The binder covered a mostly helical surface on the N-terminal cyclin domain of human G1/S-specific cyclin-D3. Methionines, leucines and aromatic side chains formed a hydrophobic middle, with lysines at one edge and acidic residues toward the other.

Target sequence: VLQSLLRLEERYVPRASYFQCVQREIKPHMRKMLAYWMLEVCEEQRCEEEVFPLAMNYLDRYLSCVPTRKAQLQLLGAVCMLLASKLRETTPLTIEKLCIYTDHAVSPRQLRDWEVLVLGKLKWDL

The starting design, a 66-residue minibinder: RRRRFHLEFDDDDEVYLLRPSEDGRLYVLLVLDEAGRLTVFVFPARSHADAKRKAARITERVRAAR

The predicted pose of the binder on its target:
Amino acid sequence: VLQSLLRLEERYVPRASYFQCVQREIKPHMRKMLAYWMLEVCEEQRCEEEVFPLAMNYLDRYLSCVPTRKAQLQLLGAVCMLLASKLRETTPLTIEKLCIYTDHAVSPRQLRDWEVLVLGKLKWDL
Amino acid sequence: RRRRFHLEFDDDDEVYLLRPSEDGRLYVLLVLDEAGRLTVFVFPARSHADAKRKAARITERVRAAR
Repeated sequence: VLQSLLRLEERYVPRASYFQCVQREIKPHMRKMLAYWMLEVCEEQRCEEEVFPLAMNYLDRYLSCVPTRKAQLQLLGAVCMLLASKLRETTPLTIEKLCIYTDHAVSPRQLRDWEVLVLGKLKWDL
Repeated sequence: RRRRFHLEFDDDDEVYLLRPSEDGRLYVLLVLDEAGRLTVFVFPARSHADAKRKAARITERVRAAR
């Protein structure tokens, strides 16, 4: 567990600019733990290796331009994994599985709505 | 695979992640604060629901100690 968090620090050092200007609620430690949870989900589902880093790229791109409440951060992480999985996998993560992995903090409707929203903010450039 | 996780962002700027161990007999609660300090609790639980209940009590004690 500790080694996984240290590995994330080494690989995915955040670009600090959005923590200081765009984001009011989202702080670095919140991103770190979200990233760890996303990694755990990708490993549990045996996603292709590029799914996690691509999802993190989407997360950081979104956070760089959209002020986000911490209550929506796990939803955002789940959507980023959904998008990355759809792009890279033959059998992508499903909305049903993502709801389970969020301990039902995220609904299927939220995932569907935010999938379109996040794609729009990323300017459909996956 | 059916390992279940619980991630929570609290009003006190702490982040909690509850996860099972590999064998499922123990559960790990990670608490990460704004200063970047990581606190780790390891405890047995019968189920995800039981683990969440125990984790909530630990969280209450951590907050009270501040």

All structures and outcomes described here were computed, and binding was never measured.

At the start, the binder's N-terminal loop ran past target E44, W37 and D103, its strands lay across target M30, M33 and Y36, and its helix also reached D103. Each new design was made from, and compared with, the best design so far.

The first design combined R1P, D13G and H48R, and was predicted to be severely damaging. In the binder's helix, H48 had hydrogen-bonded to target D103, whereas arginine found no lasting partner. Glycine in the second strand gave up a salt bridge to target K70, and proline at the N-terminus only grazed target E44. The three effects could not be separated, and none of the substitutions was kept.

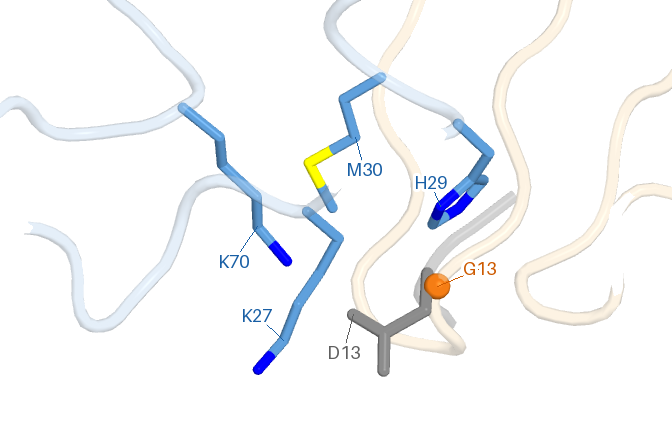
D13G beside target K27, H29, M30 and K70, with the old side chain in gray, the new residue in orange and target residues in blue. In every panel, a dashed line is a polar contact in that particular model; the text counts only contacts that most of the models share.

Y16T, in the second strand, was predicted to be tolerated. The tyrosine had made no consistent contact and threonine only brushed target M33, so the ring probably contributed little to the interface. The starting design stayed in place.

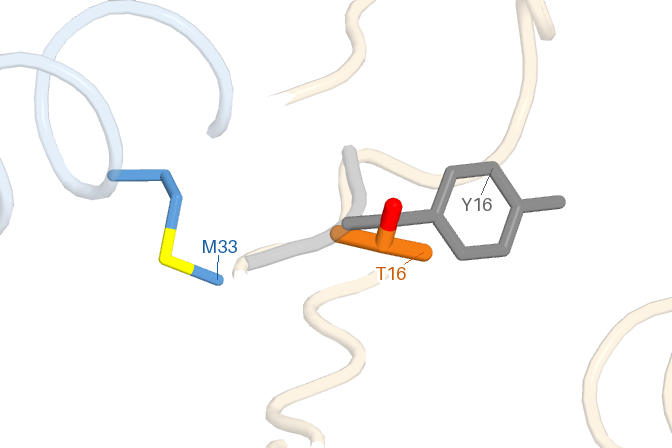
Y16T near target M33.

For F9V, in the first strand, the prediction was again neutral, and phenylalanine was retained. Valine still rested against target M30 and K70 but no longer reached L73. A smaller hydrophobic side chain seemed sufficient here.

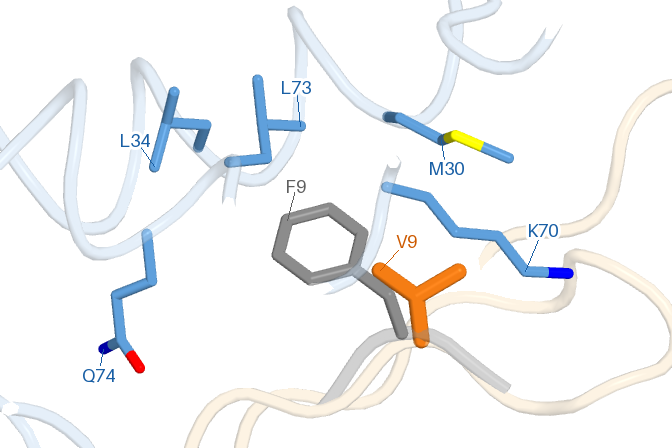
F9V among target M30, L34, K70, L73 and Q74.

R1L was predicted to be slightly advantageous and became the best design so far. The N-terminal arginine had leaned on target E44, but it also sat close to target R46, another positive charge. Leucine held no stable contact, so the benefit may have come from relieving that repulsion.

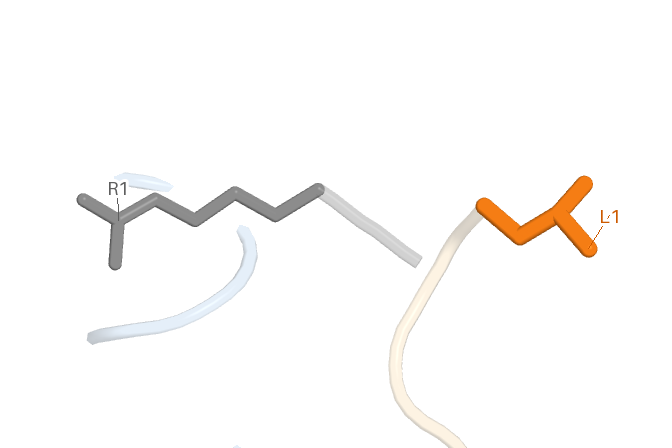
R1L, with the old binder laid onto the new pose.

Together, F5M, D13G and V15A left the prediction about level and were set aside. Methionine in the N-terminal loop touched target W37, E40 and Y101, as phenylalanine had. In the second strand, glycine lost the salt bridges that D13 now made to target K27 and K70, while alanine kept target M33 but let go of M30.

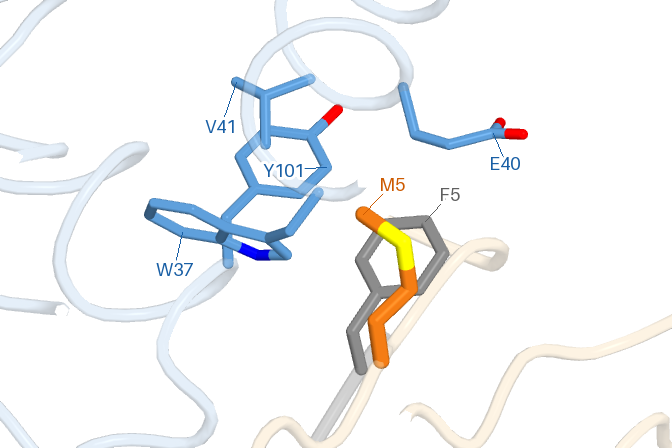
F5M against target W37, E40, V41 and Y101.

R2P, F5M and V15A were predicted to be advantageous as a set, and all three were carried forward. Where R2 had only skimmed target E44, proline settled against target K97, I100 and Y101. Binder M5 added a backbone-to-backbone hydrogen bond with target Y101, and A15 stayed on target M33. Proline's rigid, nonpolar ring may have steadied the loop against this patch. The previous design pointed to proline too, although it also differed by carrying D13G.

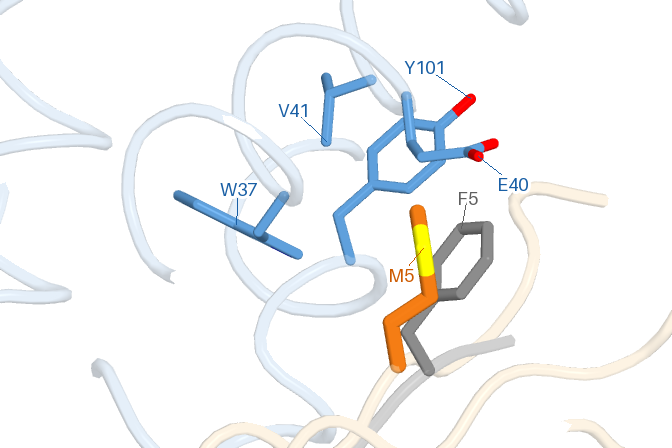
F5M with target W37, E40, V41 and Y101 around it.

On its own, D13G was tolerated in the prediction but not adopted. Glycine lost the salt bridges to target K27 and K70 and kept the hydrogen bond to target H29, which needed only its backbone. Binder D11 took up a salt bridge with target K70, perhaps compensating.

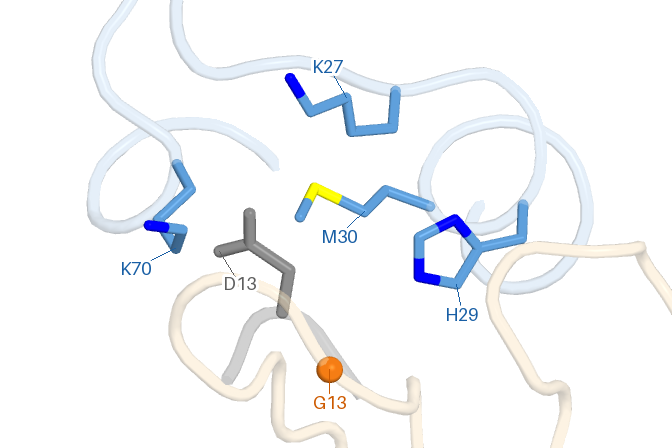
D13G near target K27, H29, M30 and K70.

Pairing D13G with R63K also made no appreciable predicted difference, and the best design so far stood. Neither arginine nor lysine at helix position 63 engaged the target. Binder D11 again paired with target K70, while binder E34 lost its salt bridge to target K27, suggesting that some charge pairs on this edge were dispensable.

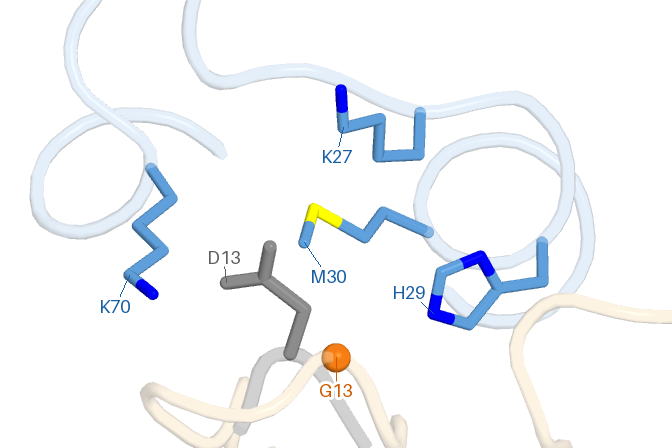
D13G facing target K27, H29, M30 and K70.

The design carrying P2R, M5F and H6V was predicted to be very damaging and was dropped. Arginine abandoned proline's patch on target K97, I100 and Y101. Phenylalanine added a contact with target V41 but lacked the backbone hydrogen bond to Y101, and valine in the first strand could not donate histidine's hydrogen bond to target D103. Any of these losses could have contributed.

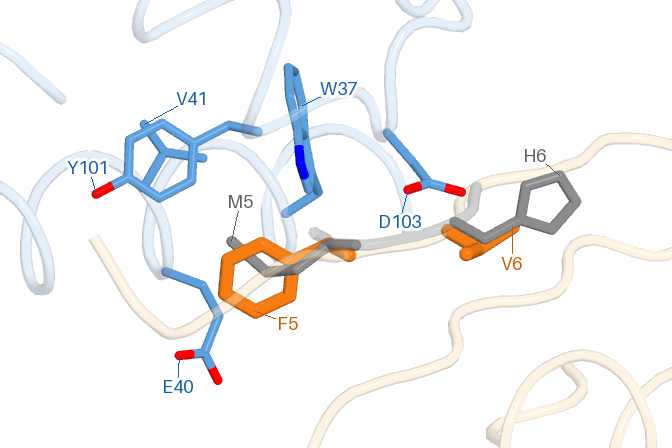
M5F and H6V with target W37, E40, V41, Y101 and D103.

P2K alone came out as damaging in the prediction, so proline stayed. Lysine found no steady partner, and binder R3 lost its salt bridge and backbone hydrogen bond to target E44. Binder L1 moved onto the patch that proline had covered, yet that was not enough, which suggested that proline helped shape the loop as well as cover the surface.

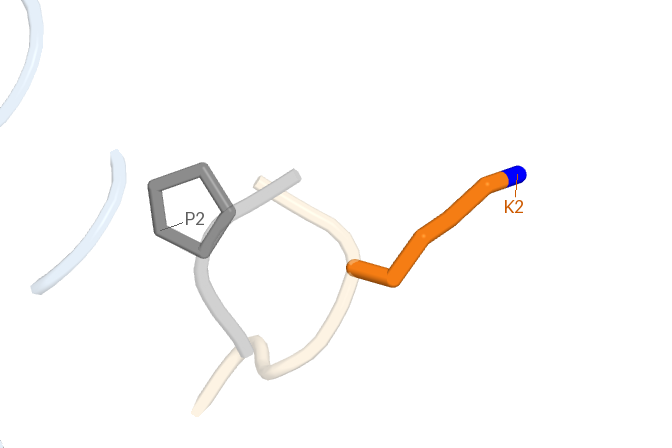
P2K, with the old binder superimposed on the new pose.

L1S, H6Y and L32Y were predicted to be damaging in combination and went no further. Serine barely met target E44, and tyrosine in the third strand lay on target H29, K32 and M33, each like the leucine it replaced. Binder Y6 touched target D103 without histidine's hydrogen bond, and binder M5 lost its backbone bond to target Y101. Those losses were plausible causes, but no substitution was isolated.

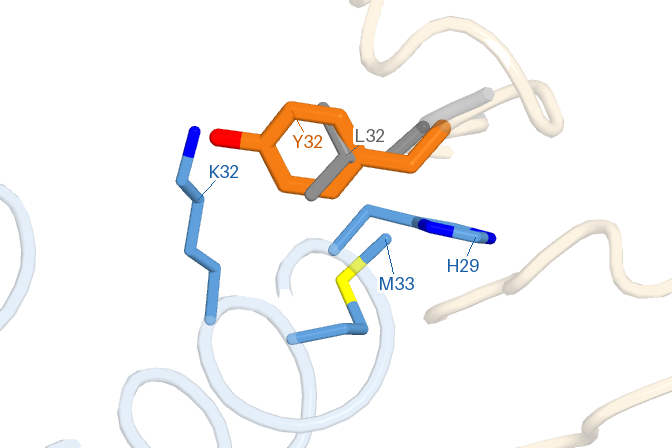
L32Y against target H29, K32 and M33.

With P2W and K52H, the predicted effect was damaging, and both were discarded. Tryptophan reached the same three target residues as proline, though it could not restrain the backbone in the same way. In the helix, histidine replaced lysine's salt bridge to target D103 with a hydrogen bond. A looser loop, the lost charge pair or both might have been responsible.

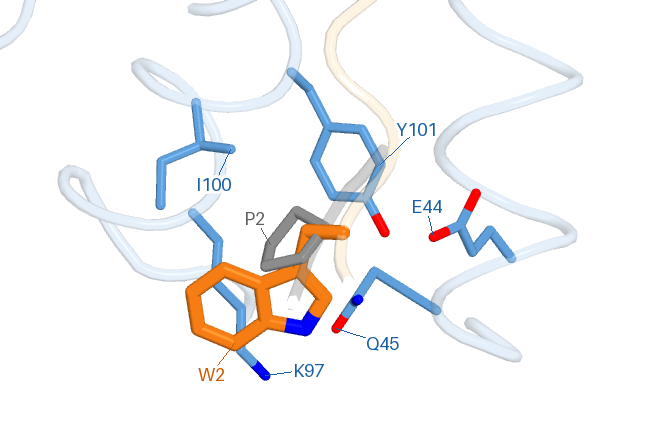
P2W beside target E44, Q45, K97, I100 and Y101.

H6R, Y16F and L32M were predicted to be tolerated, without displacing the best design so far. Arginine formed a salt bridge with target D103 and a hydrogen bond to its backbone, chemistry well suited to an acidic partner. Phenylalanine remained at the fringe of target M33, and methionine preserved leucine's contacts with target H29, K32 and M33.

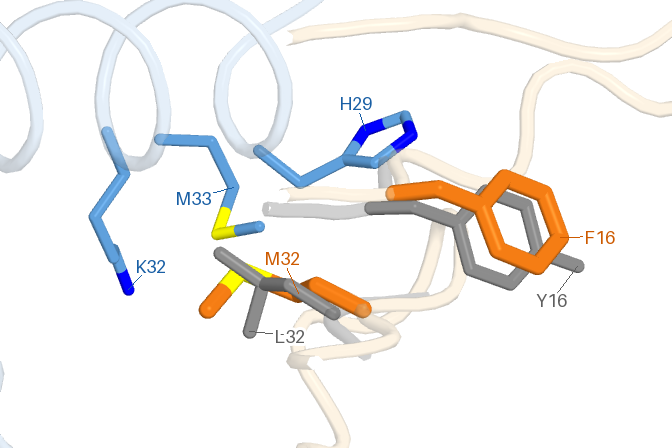
L32M and Y16F near target H29, K32 and M33.

Two substitutions in the N-terminal loop, R4V and M5L, were predicted to be strongly damaging and were rejected. Valine still touched target D103 but had no charge for a salt bridge. Leucine kept only target W37, losing E40, Y101 and the backbone hydrogen bond. Binder P2 and R3 also shed contacts, as though the loop had become less well seated.

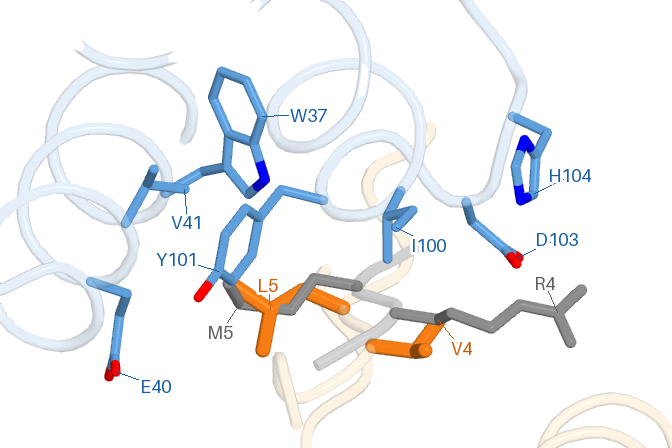
M5L and R4V with target W37, E40, Y101, D103 and their neighbors.

P2R with H6V was predicted to be damaging, and neither was kept. Proline's packing and histidine's hydrogen bond to target D103 disappeared, as did the backbone bond between binder M5 and target Y101. The setback was smaller than when M5F accompanied the same pair, implying that methionine was preferable to phenylalanine in this setting.

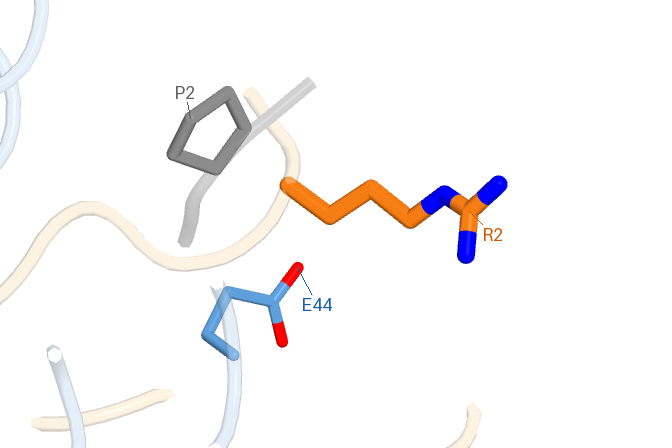
P2R near target E44, with the old binder laid onto the new pose.

D13G and R19M, both in the second strand, gave a slight predicted advantage and formed the new best design so far. Binder D11 once more took over the pairing with target K70. Methionine stayed against target E40 but gave up arginine's salt bridge to it and a hydrogen bond to target Y36. Since D13G alone had been neutral, R19M probably tipped the balance, although the contacts did not explain why.

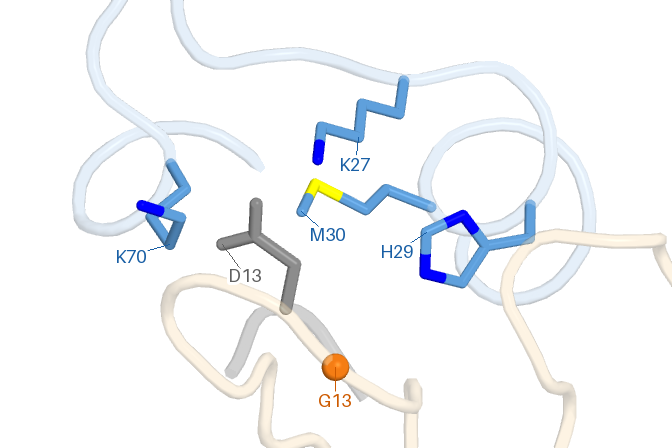
D13G alongside target K27, H29, M30 and K70.

The prediction for Y16T, E22R and T39D was essentially unchanged, so they were left out. Arginine at loop position 22 made new salt bridges with target E40 and E43, threonine grazed target M33, and aspartate in the fourth strand stayed clear of the interface. The added charge pairs brought no net benefit in this combination.

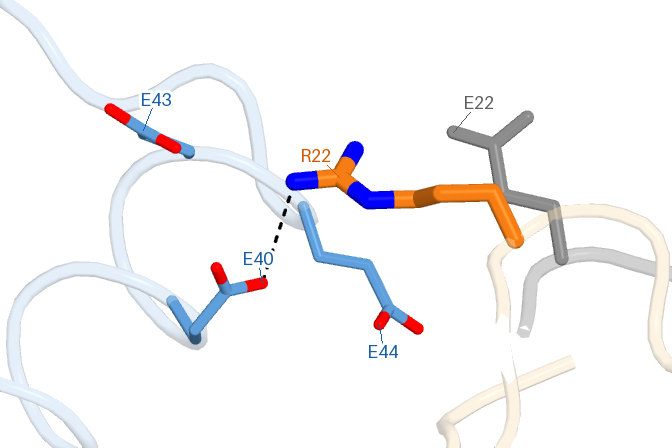
E22R facing target E40, E43 and E44.

A15N, in the second strand, was predicted to be damaging, and alanine remained. Alanine had touched only target M33, while asparagine added packing on target M30 and a hydrogen bond to the backbone of H29. The extra contacts did not account for the result, but burying a polar amide beside two methionines may have cost more than it returned.

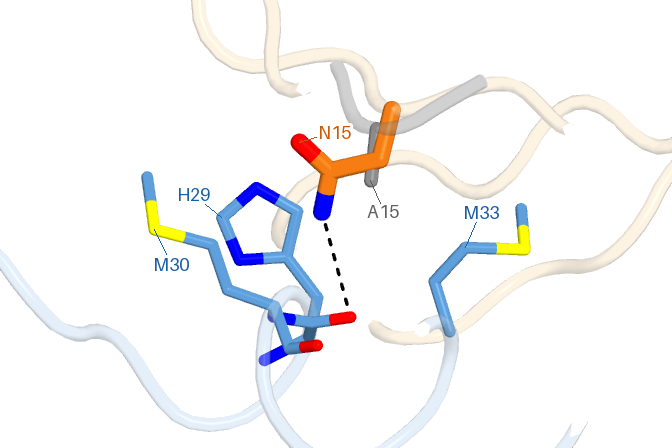
A15N next to target H29, M30 and M33.

M5L by itself was predicted to be tolerated, though it was not adopted. This time leucine kept all of methionine's contacts with target W37, E40 and Y101, including the backbone hydrogen bond. That cast suspicion on R4V, or on the pairing, in the earlier double substitution, although the two parent designs also differed at positions 13 and 19.

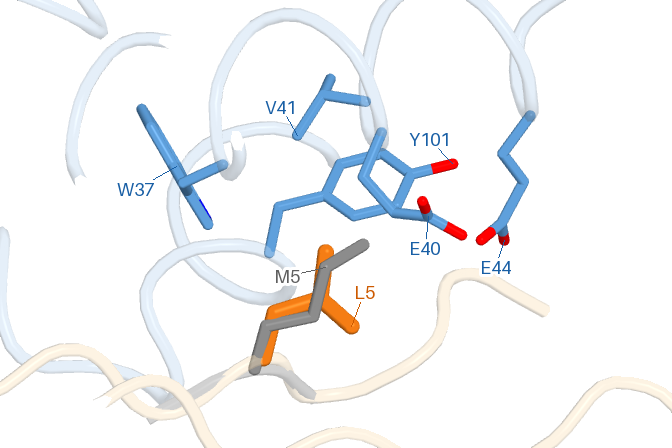
M5L among target W37, E40, V41, E44 and Y101.

The best design overall carried R1L, R2P, F5M, D13G, V15A and R19M. It was predicted to be far better than the start, and its interface was modelled with confidence.

Its sequence: LPRRMHLEFDDDGEAYLLMPSEDGRLYVLLVLDEAGRLTVFVFPARSHADAKRKAARITERVRAAR

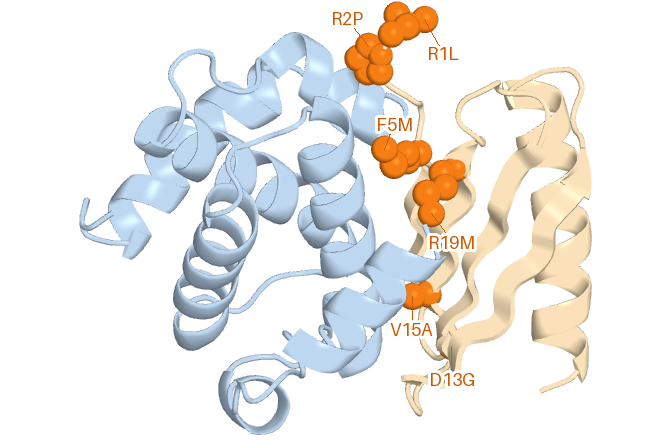
The whole final complex, with the target in pale blue, the binder in pale orange and side chains that differ from the start as orange spheres.

Against this target, the predictions favored a binder with a well-seated N-terminal loop. That meant proline at position 2 against target K97, I100 and Y101, and methionine at 5 against target W37, E40 and Y101, with leucine acceptable as a lone substitution. Binder R3, never varied, paired with target E40 and E44. Around target D103, the favored designs offered positive charges or hydrogen bond donors from binder R4, H6, H48 and K52, though these were only changed in combinations.

Along the strands, nonpolar binder residues covered the patch around target M33: a small alanine at 15, phenylalanine or valine at 9, and leucines at 7, 17, 30 and 32. Methionine at 19 appeared mildly preferable to arginine. The predictions argued against arginine at position 1 near target R46, replacing the proline, putting polar asparagine at 15, or stripping polar partners from target D103. They gave little reason to pursue additional salt bridges from positions 13 or 22.